User: What surface does this nanobody cover on its target, a phosphoesterase?

Target sequence: MAEFFFTADQHFAHESIITYCDRPFANAQEMDEMLILKHNEVVGQYDRVVHAGDFTFNDKEYAARIIKRLNGIHTFLRGNHDRWLHRNHPTQWSKTFDKQHLVVCHYAMRVWNRSHFNSWQLYGHSHGRLPPEGKQWDVGVDNNNYYPVSFEQVKKIMAGRPDNFNYVYRPDFKNWVLGEK

Starting nanobody: QVQLQESGGGLVQAGGSLKLSCTASGLTSNLFAMGWFRQIARKKREFVASIDLLTDETNYLDSVKGRFIISRDDAKNTLYLQMNSLKPEDTAVYYCAASELYGNTKPEELYNYWGQGTQVTVSS

Computed backbone of the complex, before any changes:
């Protein structure tokens, strides 16, 4: 059965990201090989992968060579540095899984579509340095042991996350917004 | 949104040639693949040819290799299928397809935009 996976911020071929993010790799070649290996350990060839941006700074020919080594059927969102994608390439993606709405964007958002009905938001860009708020999760490789995150894992994560601050059906919503008397 | 419109179908004698066209309109800059599928009467739709829009790499159904040539004109947002040495078994409705997803271009599940189809009939 095909599964959905979410990932971001691989920065393929980006030597400086290793130092910037304290990645445990000697160089970009070793990093790229390990990212591919970890991806293919969990993603099957028919699974769906949604990338929340910053796949590579390199050109489209390089991106294609890497993508062909990655299992799955890929949806790409444009991050800050994906010049291999057209400037008009989508920056957000959403889907409802069995009545649960999910929004994916390169950035952590303060408010997102249906967040007041406790929809989930997956983001990247932050390299594990920005804590999630409410039903959010950083799916970047730096925050997830360099693995893509399955939808089953996302469900478990969100079950442990607090409600969105603007969730209209939470028991204390009115007190939270208005404060105490 | 992407909209696809096929043209160029018709009746041709065995051994003849046809060139199909597919004009894409709308948000075409997001596409990673385009291809041709065909449906022979009372059978499942089958893959014919595809092109990877990122690398220009092409794929063909084994039975059409060497006879069919897929190509595109970026300026016109048009995909072509040159069909040579046509056989009666090539008779089908031919569909243009496109995808915003990147993956194996042979399965029809990759493609999320479809044209209405154009009939190709090869008489013996």
């Amino acid at each position: 059965m095909a599964e959905f996976f979410f990932t971001a911020d691989q920065h393929f071929a980006h030597e400086s990201i290793i130092t910037y993010c304290d990645r445990p790799f000697a160089n970009a070649q070793e990093m790229d090989e390990m990212l591919i290996l970890k991806h293919n350990e969990v993603v099957g060839q028919y699974d769906r992968v949604v990338h929340a941006g910053d796949f590579t700074f390199n050109d489209k020919e390089y991106a294609a060579r890497i993508i062909k080594r990655l299992n799955g059927i890929h949806t790409f969102l444009r991050g800050n540095h994906d010049r291999w994608l057209h400037r008009n390439h989508p920056t957000q993606w959403s889907k409802t899984f069995d009545k649960q709405h999910l929004v994916v964007c390169h950035y952590a958002m303060r408010v997102w579509n249906r967040s007041h009905f406790n929809s989930w938001q997956l983001y990247g860009h932050s390299h594990g340095r920005l804590p999630p708020e409410g039903k959010q999760w950083d799916v970047g490789v730096d925050n997830n042991n360099y693995y893509p995150v399955s939808f089953e894992q996302v469900k478990k994560i969100m079950a442990g996350r607090p409600d969105n601050f603007n969730y209209v059906y939470r028991p204390d919503f009115k007190n939270w917004v208005l404060g105490e008397k | 949104q992407v909209q696809l419109q096929e043209s160029g179908g018709g009746l041709v004698q065995a051994g003849g040639s046809l060139k199909l066209s597919c004009t894409a309109s709308g948000l075409t800059s997001n596409l990673f693949a385009m291809g041709w599928f065909r449906q022979i009467a009372r059978k499942k739709r089958e893959f014919v040819a595809s092109i990877d829009l990122l690398t220009d790499e092409t794929n063909y159904l084994d039975s059409v290799k060497g006879r069919f040539i897929i190509s595109r004109d970026d300026a016109k947002n048009t995909l072509y299928l040159q069909m040579n040495s046509l056989k009666p078994e090539d008779t089908a409705v031919y569909y243009c397809a496109a995808s915003e997803l990147y993956g194996n271009t042979k399965p029809e599940e990759l493609y999320n935009y479809w044209g209405q189809g154009t009939q190709v009939t090869v008489s013996s």

Advisor: It covers a patch of helix, strand and loop. CDR1 lies against the target's Phe76 and loop residues Trp84, Leu85, His86, His89 and Pro90. CDR2 meets Trp84 and the helical Lys60, Ala64 and Lys68. CDR3 reaches helical Ile67 and strand residues Arg48, Ile73 and His74. Numbering is sequential along each chain, without an antibody scheme.

All structures and outcomes here come from computed predictions, not from measurements of binding.

User: Every mutation is in the binder, and each step is compared with the running best. What does p.Leu101Asn do?

Advisor: Leu101, in CDR3, rests against the target's Arg48 and Ile73. Computed binding goes up, and the mutation joins the running best. Asn101 still touches Ile73 and hydrogen-bonds to the target's Thr75, whose hydroxyl probably suits an amide. Elsewhere, binder Tyr102 reaches Ala64, Pro107 meets Tyr46, and the Glu109 backbone bonds to Arg48, so the benefit may be spread along the loop.

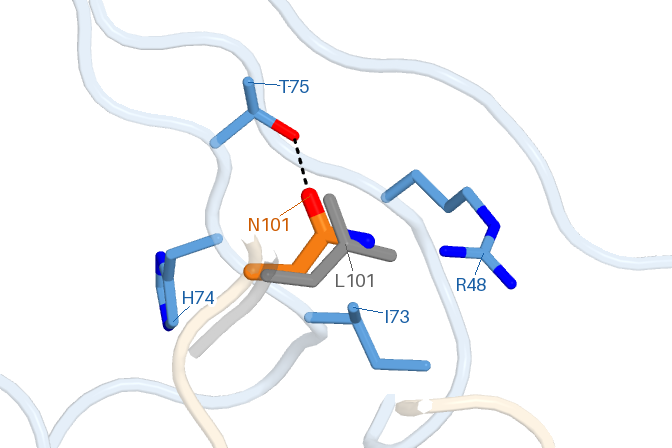
The p.Leu101Asn site with target Arg48, Ile73, His74 and Thr75, showing the old side chain in gray, the new in orange and target residues in blue. Dashes in these pictures mark polar contacts in a single prediction; the description keeps to bonds found in a majority of the models.

User: What about p.Ser29Phe in CDR1?

Advisor: Ser29 makes a backbone hydrogen bond to the target's His86. The modelled interaction stays about the same, so serine remains. Phe29 lies against His86 and Asn88, perhaps just trading a polar contact for packing of similar worth.

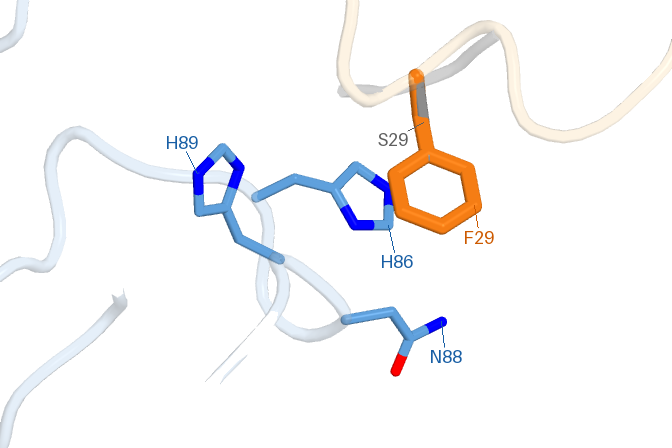
The p.Ser29Phe site with target His86, Asn88 and His89.

User: And p.Gly103Asp?

Advisor: Gly103, in CDR3, only grazes the target's Gly72. Computed binding drops sharply, and the variant cannot be placed on the target with confidence. The loop may need glycine's flexibility, or lack room for a charged side chain.

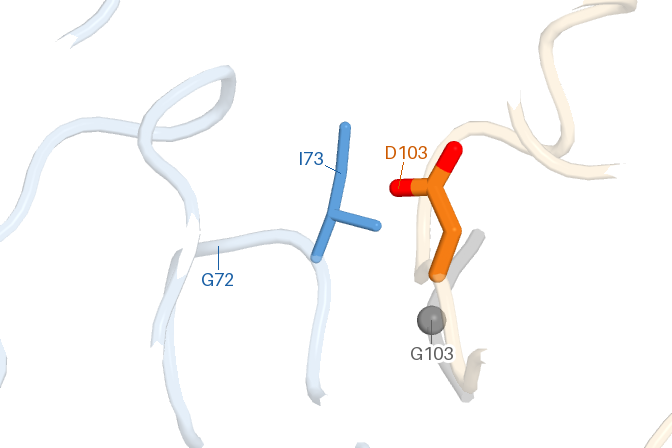
The p.Gly103Asp site with target Gly72 and Ile73.

User: How does p.Glu108Pro fare?

Advisor: Glu108, also in CDR3, has no lasting contact with the target. The modelled interaction gets weaker. Pro108 makes none either, and binder Asn30 loses touch with the target's Pro90. Proline might restrict the loop unfavorably, but the local contacts offer no explanation.

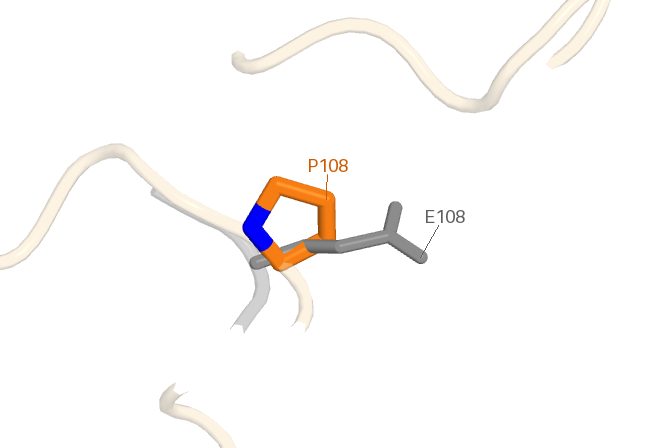
The p.Glu108Pro site, with the old binder laid onto the new pose and no target residue close enough to draw.

User: What happens next door with p.Glu109Arg?

Advisor: Glu109 hydrogen-bonds through its backbone to the target's Arg48. With arginine, computed binding goes down. The bond survives and Arg109 lies against Tyr46 and Ile73, but binder Pro107 loses Tyr46. The long side chain may displace its neighbor from useful packing.

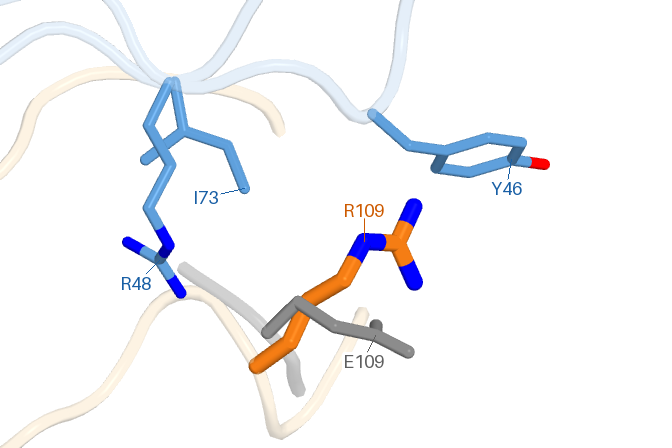
The p.Glu109Arg site with target Tyr46, Arg48 and Ile73.

User: And p.Leu110Gly?

Advisor: Leu110, in CDR3, just brushes the target's Ile73. The modelled interaction becomes far weaker. Gly110 brushes Ile73 too, so target contacts don't account for this. Leucine may support the loop's shape, which a flexible glycine would do poorly.

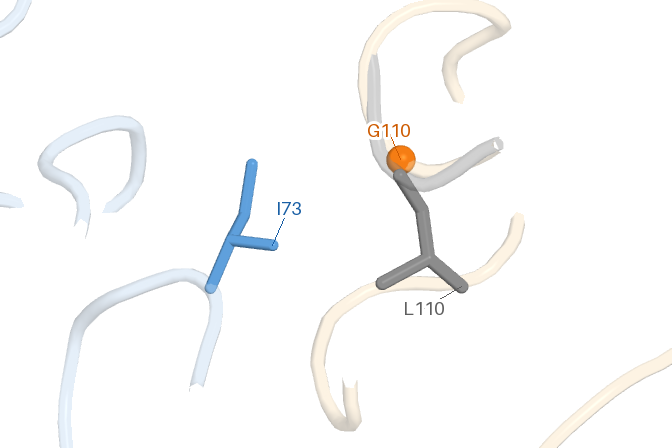
The p.Leu110Gly site with target Ile73.

User: What comes of p.Tyr102Asp?

Advisor: Tyr102 sits against the target's Ala64 and Ile67, with a backbone-to-backbone hydrogen bond to His74. Computed binding falls steeply, and no reliable pose emerges. A short, charged side chain is probably a poor substitute for a ring on this nonpolar part of the helix.

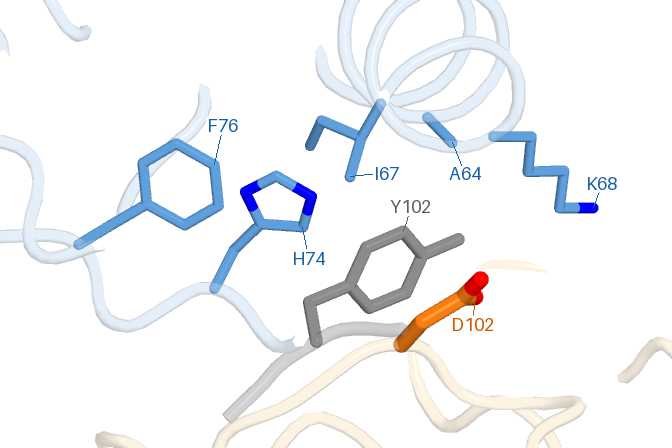
The p.Tyr102Asp variant laid onto the earlier design's pose, with target Ala64, Ile67, Lys68, His74 and Phe76.

User: In CDR2, what does p.Thr55Ser do?

Advisor: Thr55 lightly touches the target's Ala64 and Lys68. The mutation weakens the modelled interaction, although Ser55 forms a hydrogen bond to Lys68. Threonine's methyl group may help shape the loop, and a new bond need not repay that loss.

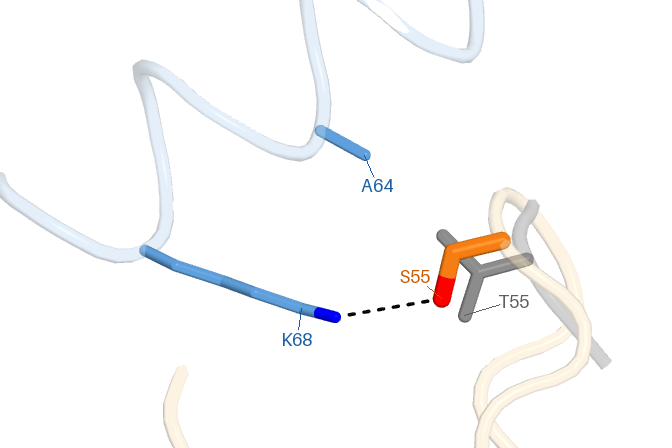
The p.Thr55Ser site with target Ala64 and Lys68.

User: Back at position 29, what about p.Ser29Pro?

Advisor: The running best still has Ser29, with its backbone bond to the target's His86. Computed binding is essentially unchanged, and serine stays. Pro29 rests against His86, while binder Asn30 loses the target's Pro90. Neither the bond nor that contact seems essential.

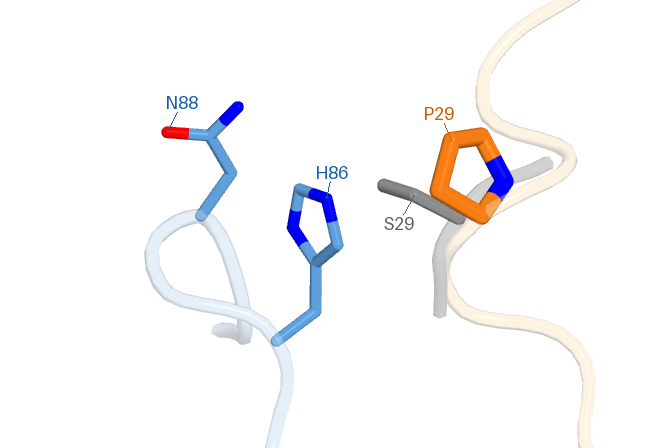
The p.Ser29Pro site with target His86 and Asn88.

User: How does p.Asp52Tyr turn out?

Advisor: Asp52, in CDR2, is in marginal contact with the target's Lys68. Computed binding goes down a long way. Tyr52 is just as marginal, so the contacts say little. Removing a negative charge near lysine, or crowding the loop with a ring, could be responsible.

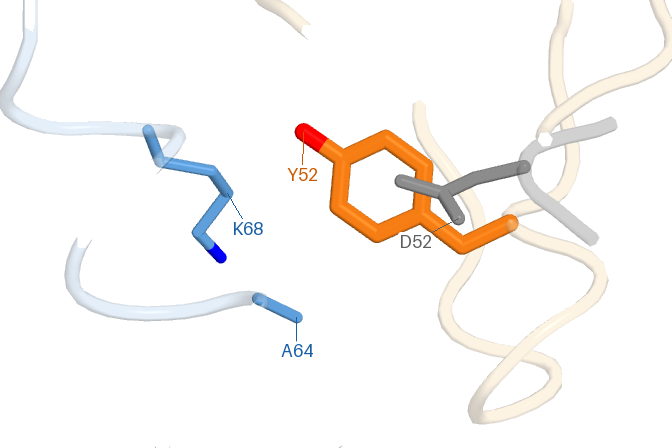
The p.Asp52Tyr site with target Ala64 and Lys68.

User: And p.Pro107Ile?

Advisor: Pro107, in CDR3, leans on the target's Tyr46. The modelled interaction gets stronger, and this mutation is carried forward alongside Asn101. Ile107 touches both Tyr46 and Ile73, so its branched, nonpolar side chain probably fits well between them.

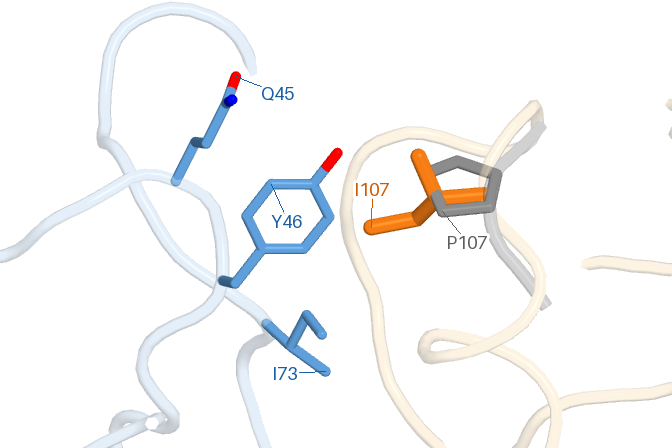
The p.Pro107Ile site with target Gln45, Tyr46 and Ile73.

User: What is the effect of p.Glu57Arg?

Advisor: Glu57, in CDR2, forms a salt bridge with the target's Lys68. Reversing the charge lowers computed binding. Arg57 puts a positive group close to the lysine, likely turning attraction into repulsion.

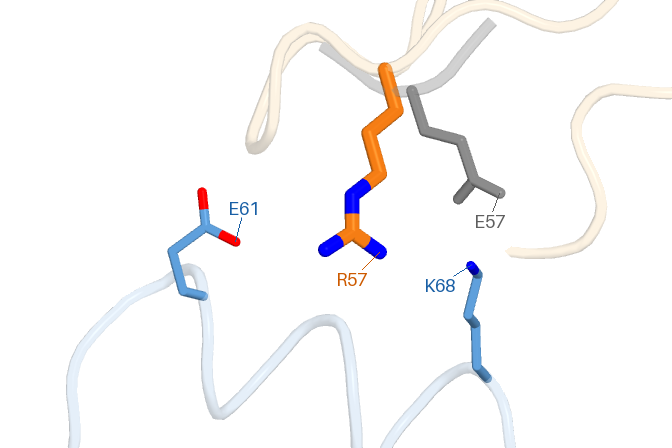
The p.Glu57Arg site with target Glu61 and Lys68.

User: What about p.Thr105Leu?

Advisor: Thr105, in CDR3, makes no consistent contact with the target. Computed binding goes up, and Leu105 enters the running best. It has no consistent target contact either, which leaves the gain unexplained, though an effect on loop shape is possible.

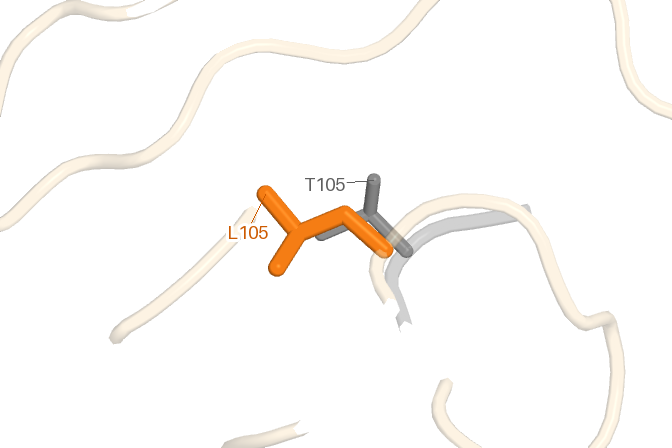
The p.Thr105Leu site, with no target residue close enough to draw.

User: How does p.Glu109Lys do?

Advisor: Glu109 now rests on the target's Tyr46 as well as bonding to Arg48 through its backbone. The modelled interaction holds roughly level, so glutamate stays. Lys109 keeps the bond and loses the packing. Positive charge alone therefore seems an unlikely explanation for the arginine result, although the surrounding loop has changed since that step.

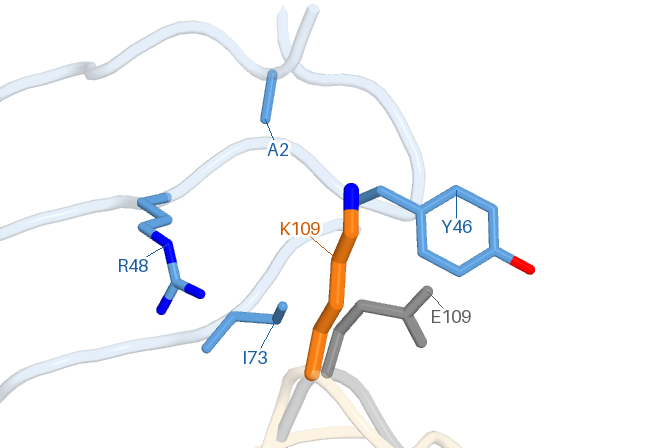
The p.Glu109Lys site with target Ala2, Tyr46, Arg48 and Ile73.

User: And p.Phe32Pro in CDR1?

Advisor: Phe32 nestles against the target's Trp84, Leu85 and His89. Computed binding goes down. Pro32 has no stable target contact, and the interface shifts. Binder Thr55 meets Glu61, and Tyr102 leaves Ala64 for Phe76 and Trp84. Binder Asn30 loses Pro90, while Asp52 loses the salt bridge it has with Lys68 in the running best. The phenylalanine ring probably anchors CDR1 on the target's loop.

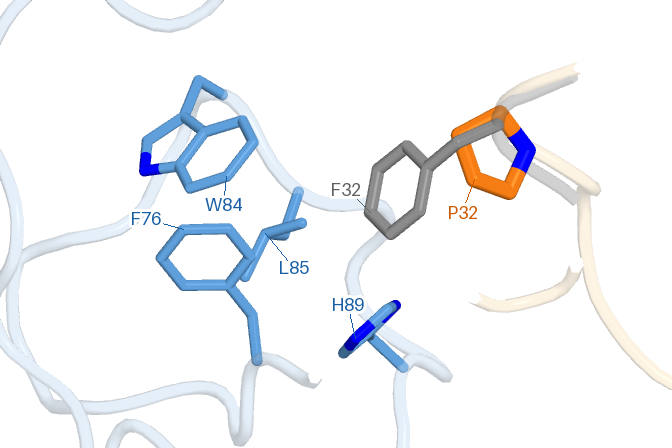
The p.Phe32Pro site with target Phe76, Trp84, Leu85 and His89.

User: What does p.Ile107Trp do?

Advisor: Ile107 sits against the target's Tyr46 and Ile73. The modelled interaction gets much weaker. Trp107 touches Gln45 and Tyr46 but loses Ile73, suggesting that the indole is too bulky for the space isoleucine fills.

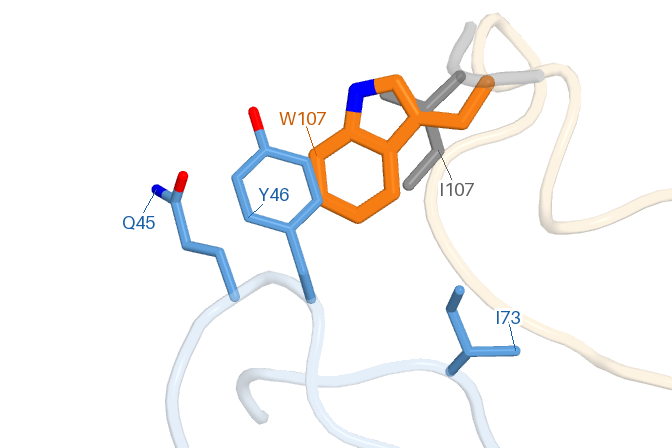
The p.Ile107Trp site with target Gln45, Tyr46 and Ile73.

User: How about p.Tyr102Phe?

Advisor: Tyr102 contacts the target's Ala64 and Ile67 and bonds to the His74 backbone. Without its hydroxyl, computed binding declines. Phe102 keeps Ile67 and the backbone bond but exchanges Ala64 for Phe76 and Trp84. Binder Phe32 loses Leu85, and the salt bridge from Asp52 to Lys68 disappears. The more hydrophobic ring may settle differently and disturb the other loops.

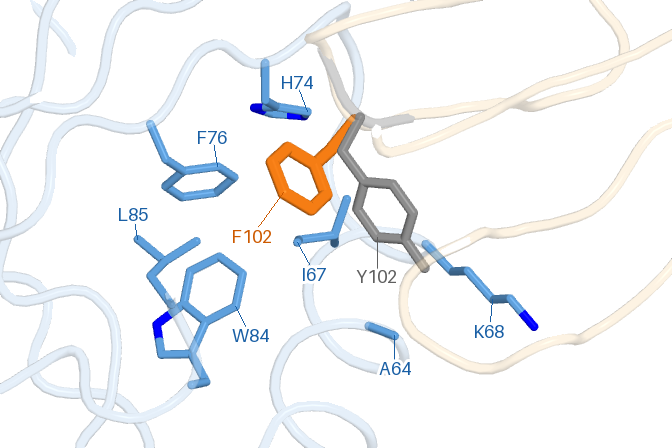
The p.Tyr102Phe site with target Ala64, Ile67, Lys68, His74, Phe76, Trp84 and Leu85.

User: And p.Ser29Gly?

Advisor: In the running best, Ser29 now only skims the target's His86. The modelled interaction hardly changes, and serine is retained. Gly29 has no persistent target contact. Together with phenylalanine and proline, this suggests that little depends on the side chain here.

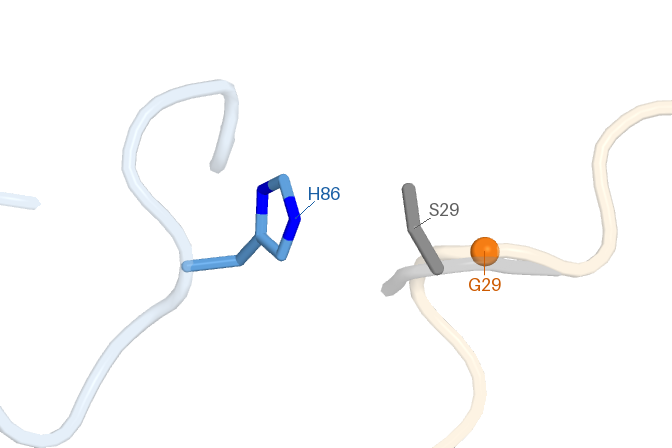
The p.Ser29Gly site with target His86.

User: Which design comes out best overall?

Advisor: The one carrying p.Leu101Asn, p.Thr105Leu and p.Pro107Ile, all in CDR3. Its computed binding is far above that of the starting nanobody and its interface is confidently predicted, though whether it really binds is unknown.

Final sequence: QVQLQESGGGLVQAGGSLKLSCTASGLTSNLFAMGWFRQIARKKREFVASIDLLTDETNYLDSVKGRFIISRDDAKNTLYLQMNSLKPEDTAVYYCAASENYGNLKIEELYNYWGQGTQVTVSS

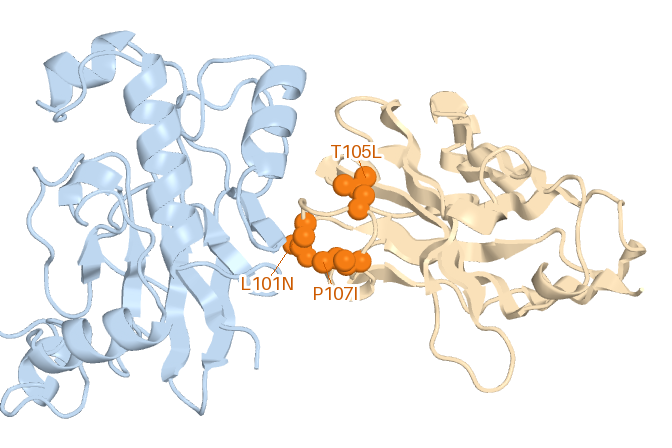
The whole final complex, with the target in pale blue, the binder in pale orange and the side chains that differ from the start as orange spheres.

User: So what does this target want from a binder?

Advisor: Along its strands and nearby Tyr46, the predictions favor a closely fitted CDR3. That means asparagine at binder position 101 to bond with the target's Thr75, and a medium-sized nonpolar residue, isoleucine, at 107 against Tyr46 and Ile73. Backbone bonds from binder positions 102 and 109 to His74 and Arg48 complete the fit.

On the target's helix, they favor Tyr102, hydroxyl included, against Ala64 and Ile67, and the acidic Asp52 and Glu57 beside Lys68. The target's loop from Trp84 to His89 suits the aromatic Phe32. Binder Leu54 also rests on Lys60 and Trp84, though no step tests it.

The predictions also favor Thr55, Gly103, Leu105, Glu108 and Leu110 over the alternatives tried, despite little or no target contact, while position 29 tolerates very different residues. They argue against positive charge at 57, large rings at 52 or 107, aspartate at 102 or 103, proline at 32 or 108, arginine at 109 and glycine at 110.